# Replacements in a minibinder against a HEAT repeat protein

The target is a HEAT repeat domain-containing protein from Euryarchaeota.

Target sequence: MKKKRSEMDEVTLILWDLKCDDWTVRQNAVSRIGRITDSAVLADLISRIHSEKWYVREMVAAGIRSITDSGLSEPLKAGLTATDACIRNACARALGIMRCRTAEDLLKRAAEDPDSRVSRTARTSLELIHNGGPR

Starting binder sequence: SKDFKKLLKGISKVAKTMKLVKVAGDYLEYKVFMLRSKAGALLHVALKHKKKFDVDMEKSPNDTDPLYLDVFVKIKPKKQ

All structures and binding outcomes here are computer predictions, not laboratory measurements.

## Round 1: Lys59→Leu + Pro66→Glu

Lys59→Leu + Pro66→Glu in the binder is predicted to impair binding severely. Originally, Lys59 lies on a strand against target Trp54, and Pro66, in a loop, rests on target Arg117. The variant cannot be placed reliably, so its contacts are unknown, and either replacement could be responsible. The starting design remains the current lead.

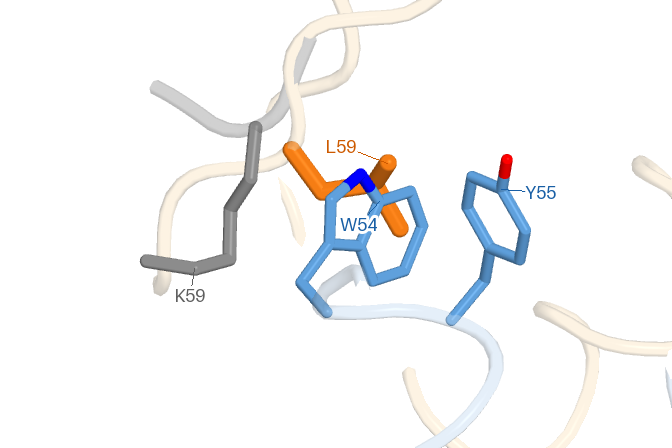
Lys59→Leu overlaid on the earlier pose near target Trp54 and Tyr55, with the old side chain gray, the new one orange and target residues blue. In every panel, a dashed line is a polar contact in that particular model; the text goes by what most predictions agree on, which may be fewer bonds.

## Round 2: Arg36→Phe + Leu43→Tyr

With Arg36→Phe + Leu43→Tyr, the modelled interface improves, and this becomes the current lead. The binder's loop residue Arg36 forms a salt bridge with target Glu58 but sits near the positive target Arg117. Phenylalanine gives up the bridge, removes the repulsion and still packs against Arg117.

On the binder's second helix, Tyr43 keeps leucine's contacts with target Tyr55 and Met59 and also reaches target Lys19 and Arg26. Elsewhere, binder Pro66 gains contact with target Ser116, while binder His44 stops packing against Arg26. Charge relief, broader packing or both may explain the gain.

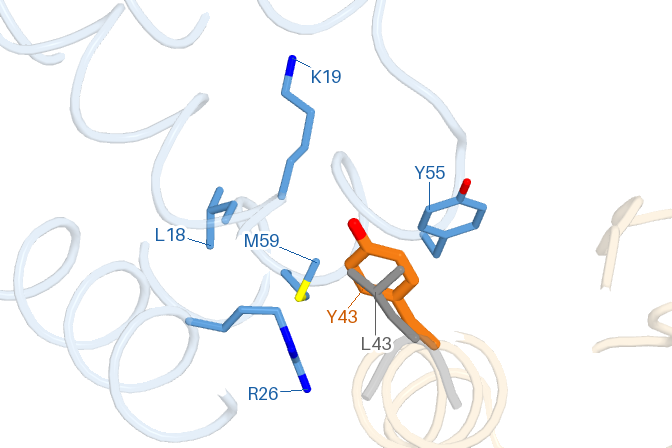
Leu43→Tyr among target Leu18, Lys19, Arg26, Tyr55 and Met59.

## Round 3: Pro66→Gln + Leu67→Trp

Predicted affinity is far lower with Pro66→Gln + Leu67→Trp, so both are dropped. In the current lead, Pro66 nestles against target Ser116, Arg117 and Arg120, while Leu67 only grazes Arg120. No dependable pose emerges for the variant. The loop may need proline's rigidity, or lack room for tryptophan.

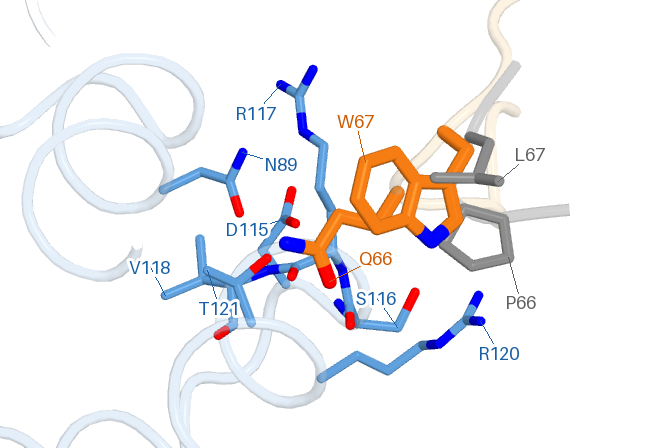
Pro66→Gln + Leu67→Trp overlaid on the earlier pose near target Ser116, Arg117 and Arg120.

## Round 4: Met34→Pro

Met34→Pro is predicted to destabilize the complex greatly and is discarded. Met34, on the binder's second strand, only brushes target Trp54, yet the variant has no clear docking position. Proline lacks the backbone amide hydrogen used in strand pairing, so damage to the binder's fold is a plausible cause.

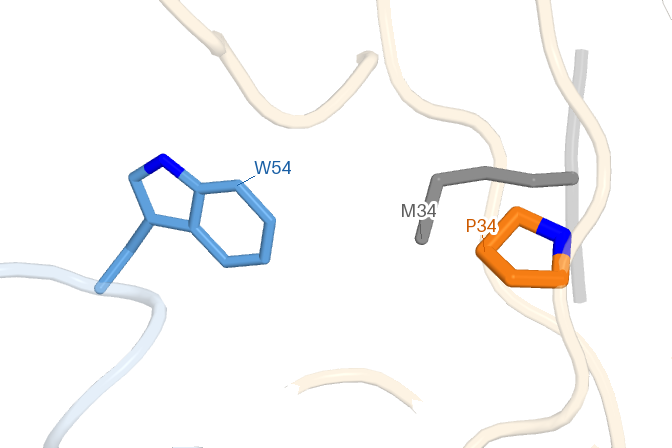
Met34→Pro beside target Trp54.

## Round 5: Lys50→Glu

Lys50→Glu is expected to hurt badly, and the current lead stands. Lys50, on the binder's second helix, packs against target Asp21 and forms a salt bridge with it. The variant's placement is uncertain, but glutamate would presumably exchange that attraction for repulsion.

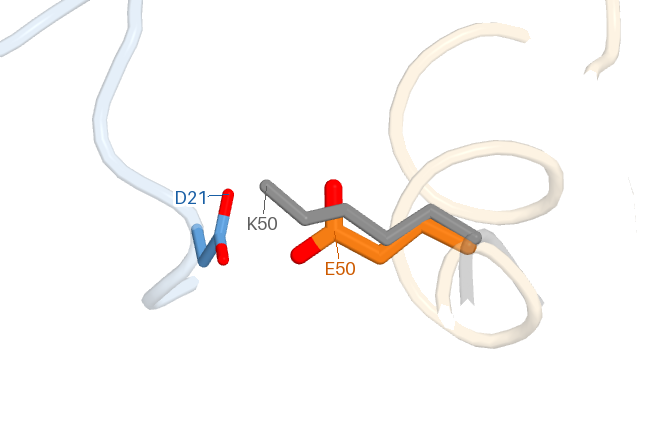
Lys50→Glu overlaid on the earlier pose beside target Asp21.

## Round 6: Leu42→His

The modelled interface deteriorates sharply with Leu42→His, which is not kept. Binder Leu42 has no lasting contact with the target, and the variant has no reliable pose, so contacts do not explain the result. A polar ring may disturb how the second helix packs within the binder.

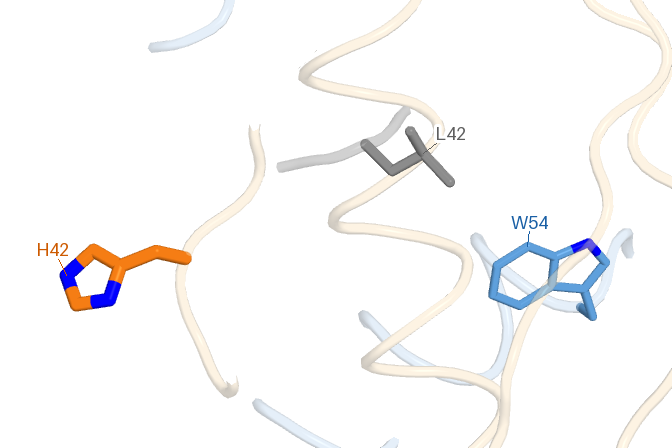
Leu42→His overlaid on the earlier pose near target Trp54.

## Round 7: Phe36→Val + Lys59→Arg

Phe36→Val + Lys59→Arg gives much lower predicted affinity and is set aside. Where binder Phe36 packs against target Arg117, the smaller valine only skims it and target Glu58. Binder Arg59 keeps the contact with target Trp54 and gains a salt bridge to Glu58, but brings positive charge close to Arg117. Binder Pro66 also loses touch with target Ser116. Lost packing and repulsion may together outweigh the new bridge.

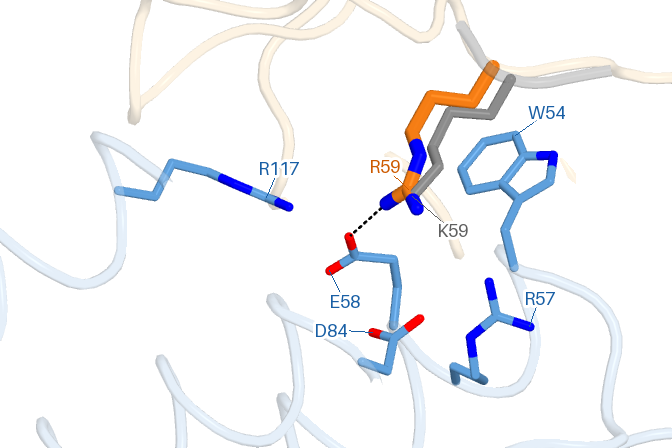
Lys59→Arg near target Trp54, Glu58 and Arg117.

## Round 8: Lys50→Arg

Lys50→Arg is predicted to impair binding heavily, so lysine stays. Arginine keeps the positive charge that pairs with target Asp21, yet the variant finds no convincing pose. Charge alone seems insufficient: the site may suit lysine's compact amino group better than a longer side chain with a broad, flat tip.

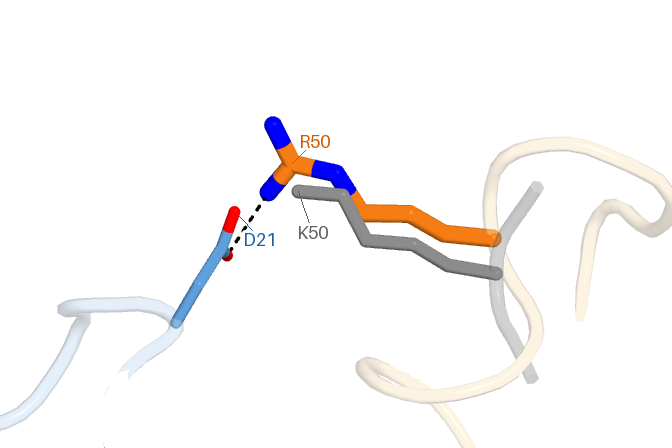
Lys50→Arg beside target Asp21.

## Round 9: Ala39→Gly + His44→Tyr

Ala39→Gly + His44→Tyr is predicted to destabilize the complex severely, and neither is retained. In the current lead, Ala39 fits against target Trp54, Tyr55 and Glu58, while His44 touches target Trp23 and hydrogen-bonds to target Arg26. The new contacts cannot be read with confidence. Glycine removes a methyl group and may loosen the helix, while tyrosine may not reproduce histidine's hydrogen bond.

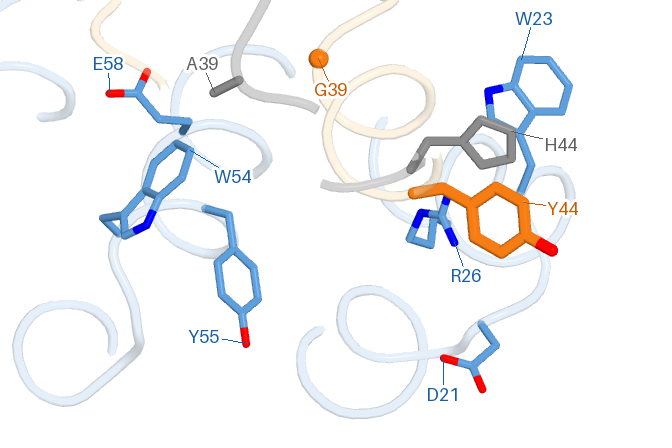
Ala39→Gly + His44→Tyr with target Trp23, Arg26, Trp54, Tyr55 and Glu58.

## Round 10: Phe4→Leu + Leu69→Ile

Predicted affinity is higher with Phe4→Leu + Leu69→Ile, and both enter the current lead. Position 4, in the binder's first helix, has no persistent target contact before or after. Position 69, on its fourth strand, meets target Trp54 with either side chain.

Nearby, binder Asp65 gains a backbone hydrogen bond to target Ser116, although binder Asp63 approaches the like charge of target Asp115. Isoleucine favors strands and may steady this region, but the two replacements' effects cannot be separated.

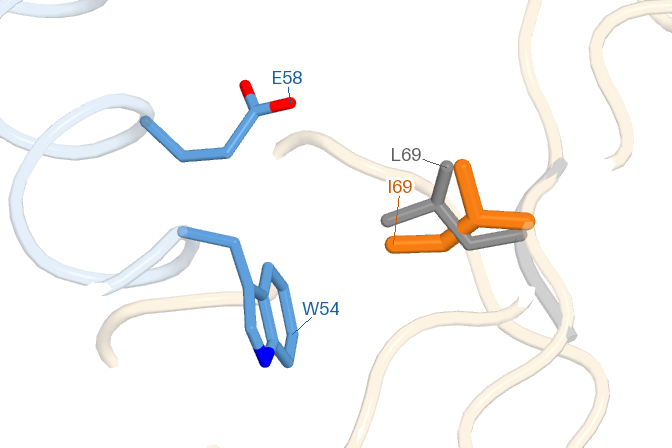
Leu69→Ile near target Trp54 and Glu58.

## Round 11: Phe36→Tyr + Lys59→Tyr

Phe36→Tyr + Lys59→Tyr is expected to hurt greatly, leaving the current lead unchanged. Binder Phe36 now lies against target Glu58 and Arg117, and binder Lys59 against target Trp54. Without a trustworthy new pose, we can only suspect that the added hydroxyl at 36 or the bulky ring at 59 fits poorly.

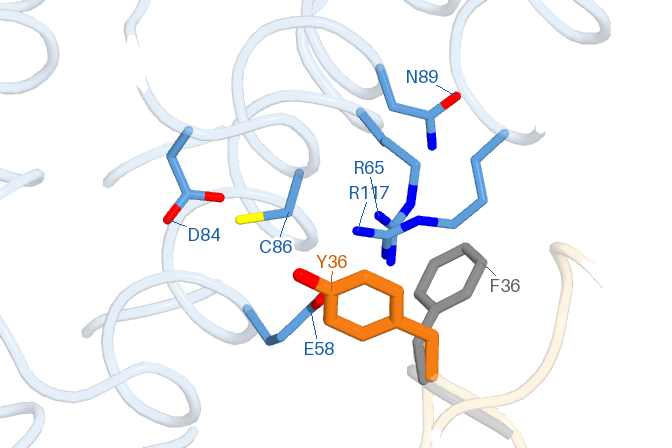
Phe36→Tyr overlaid on the earlier pose near target Glu58, Arg65, Asn89 and Arg117.

## Round 12: Leu42→Phe + Lys50→Arg

Under Leu42→Phe + Lys50→Arg, the modelled interface deteriorates drastically, and the pair is dropped. In the current lead, Leu42 lightly touches target Trp54 and Lys50 pairs with target Asp21; the variant's position is unresolved. Lys50→Arg was damaging alone in round 8, so we learn little about phenylalanine at 42.

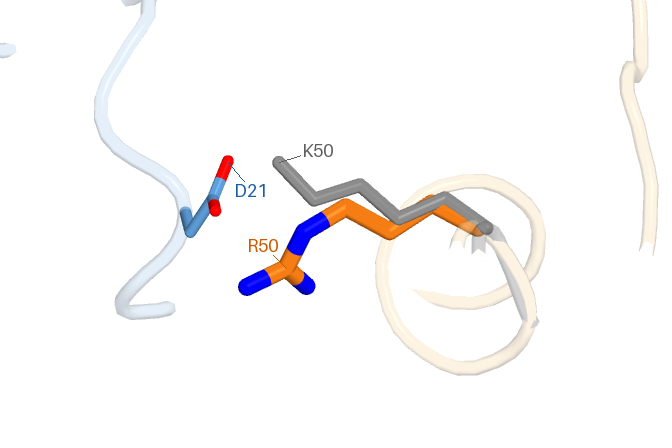
Lys50→Arg overlaid on the earlier pose beside target Asp21.

## Round 13: Lys50→Met + Ile69→Leu

Lys50→Met + Ile69→Leu lowers predicted affinity steeply and is not adopted. No reliable pose results, but uncharged methionine cannot keep lysine's salt bridge to target Asp21. Leucine at binder position 69 contacted target Trp54 in earlier leads, as isoleucine does now, so losing lysine is the likelier main cause, though the reversion may contribute.

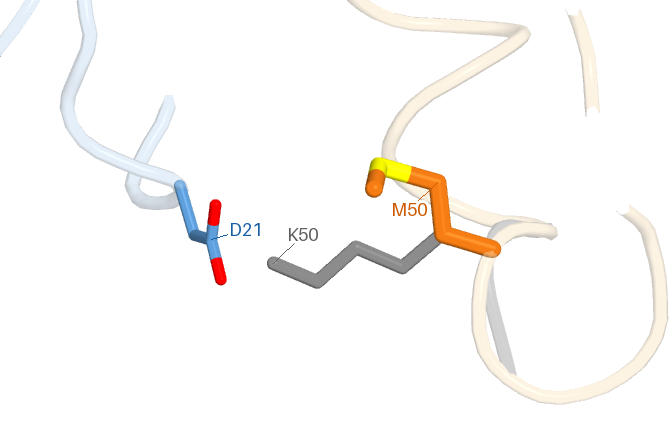
Lys50→Met overlaid on the earlier pose beside target Asp21.

## Round 14: Ile69→Val + Val71→Trp

Ile69→Val + Val71→Trp is predicted to impair binding strongly, so the current lead holds. Both original residues press on target Trp54 from the binder's fourth strand, and the variant cannot be docked with confidence. Shrinking one side chain while greatly enlarging the other may spoil the hydrophobic surface that receives this ring.

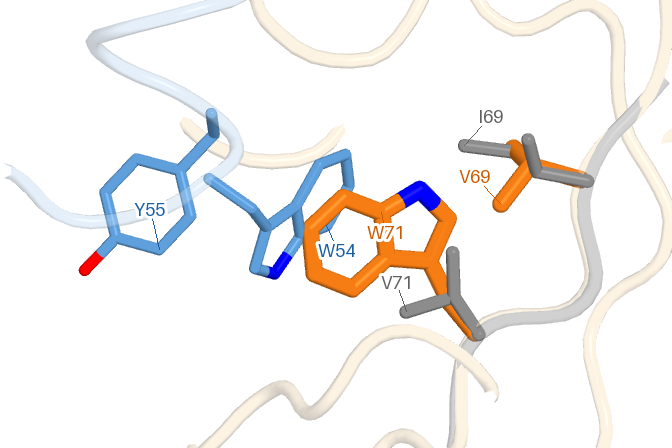
Ile69→Val + Val71→Trp overlaid on the earlier pose near target Trp54 and Tyr55.

## Round 15: Leu67→Asp

Leu67→Asp is predicted to stabilize the complex and joins the current lead. Leucine in this binder loop makes only glancing contact with target Arg117, whereas aspartate forms a salt bridge with target Arg120. Binder Asp65 loses its backbone hydrogen bond to target Ser116, but the new charge pairing appears to more than compensate.

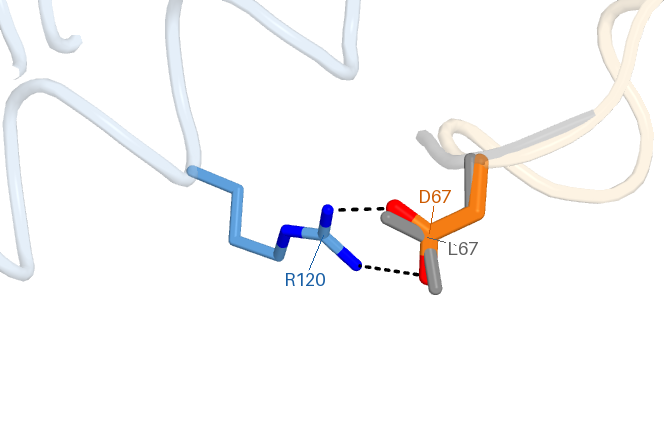
Leu67→Asp beside target Arg120.

## Round 16: Ala39→Met + Tyr43→Phe

With Ala39→Met + Tyr43→Phe, predicted affinity falls far below that of the current lead, which is retained. Binder Ala39 sits against target Trp54, Tyr55 and Glu58, and binder Tyr43 against target Arg26, Tyr55 and Met59. The variant's arrangement is uncertain. Methionine may overfill alanine's niche, or tyrosine's hydroxyl may matter.

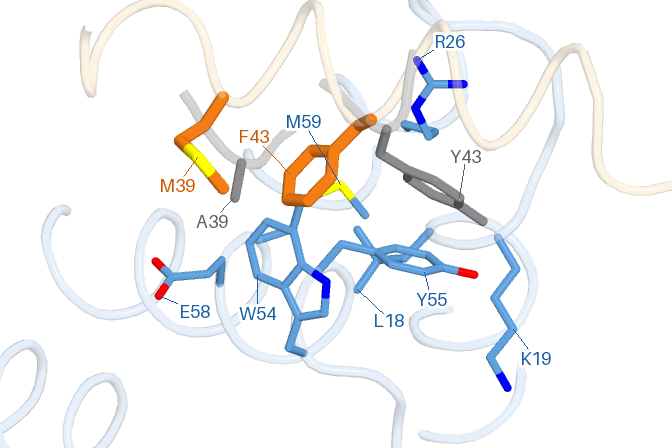
Ala39→Met + Tyr43→Phe with target Arg26, Trp54, Tyr55, Glu58 and Met59.

## The final design

The best design comes from round 15 and carries Phe4→Leu + Arg36→Phe + Leu43→Tyr + Leu67→Asp + Leu69→Ile. Its interface is modelled with confidence, and its predicted affinity is far higher than at the start.

Final binder sequence: SKDLKKLLKGISKVAKTMKLVKVAGDYLEYKVFMLFSKAGALYHVALKHKKKFDVDMEKSPNDTDPDYIDVFVKIKPKKQ

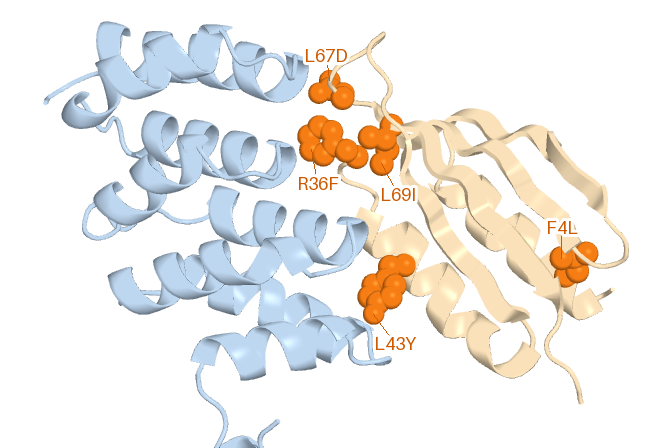
The final complex, with the target pale blue, the binder pale orange and side chains that differ from the start as orange spheres.

## What this target wants from a binder

The predictions favor close packing around target Trp54 and Tyr55. The binder supplies a small Ala39, branched hydrophobic Ile69 and Val71, the long Lys59, and Met57, which also makes a backbone hydrogen bond to Trp54. Along the binder's second helix, they favor Tyr43, His44 and Leu47 around target Arg26, and specifically lysine at 50 opposite target Asp21. Near target Arg117 and Arg120, the favored binder offers aromatic, uncharged Phe36, rigid Pro66 and acidic Asp67.

Single replacements argue against glutamate or arginine at binder position 50, proline at 34 and histidine at 42, even though the last two sites hardly meet the target. Paired replacements suggest, less firmly, avoiding positive charge near target Arg117, size changes at binder positions 39 and 71, and the loss of binder Lys59 or Pro66.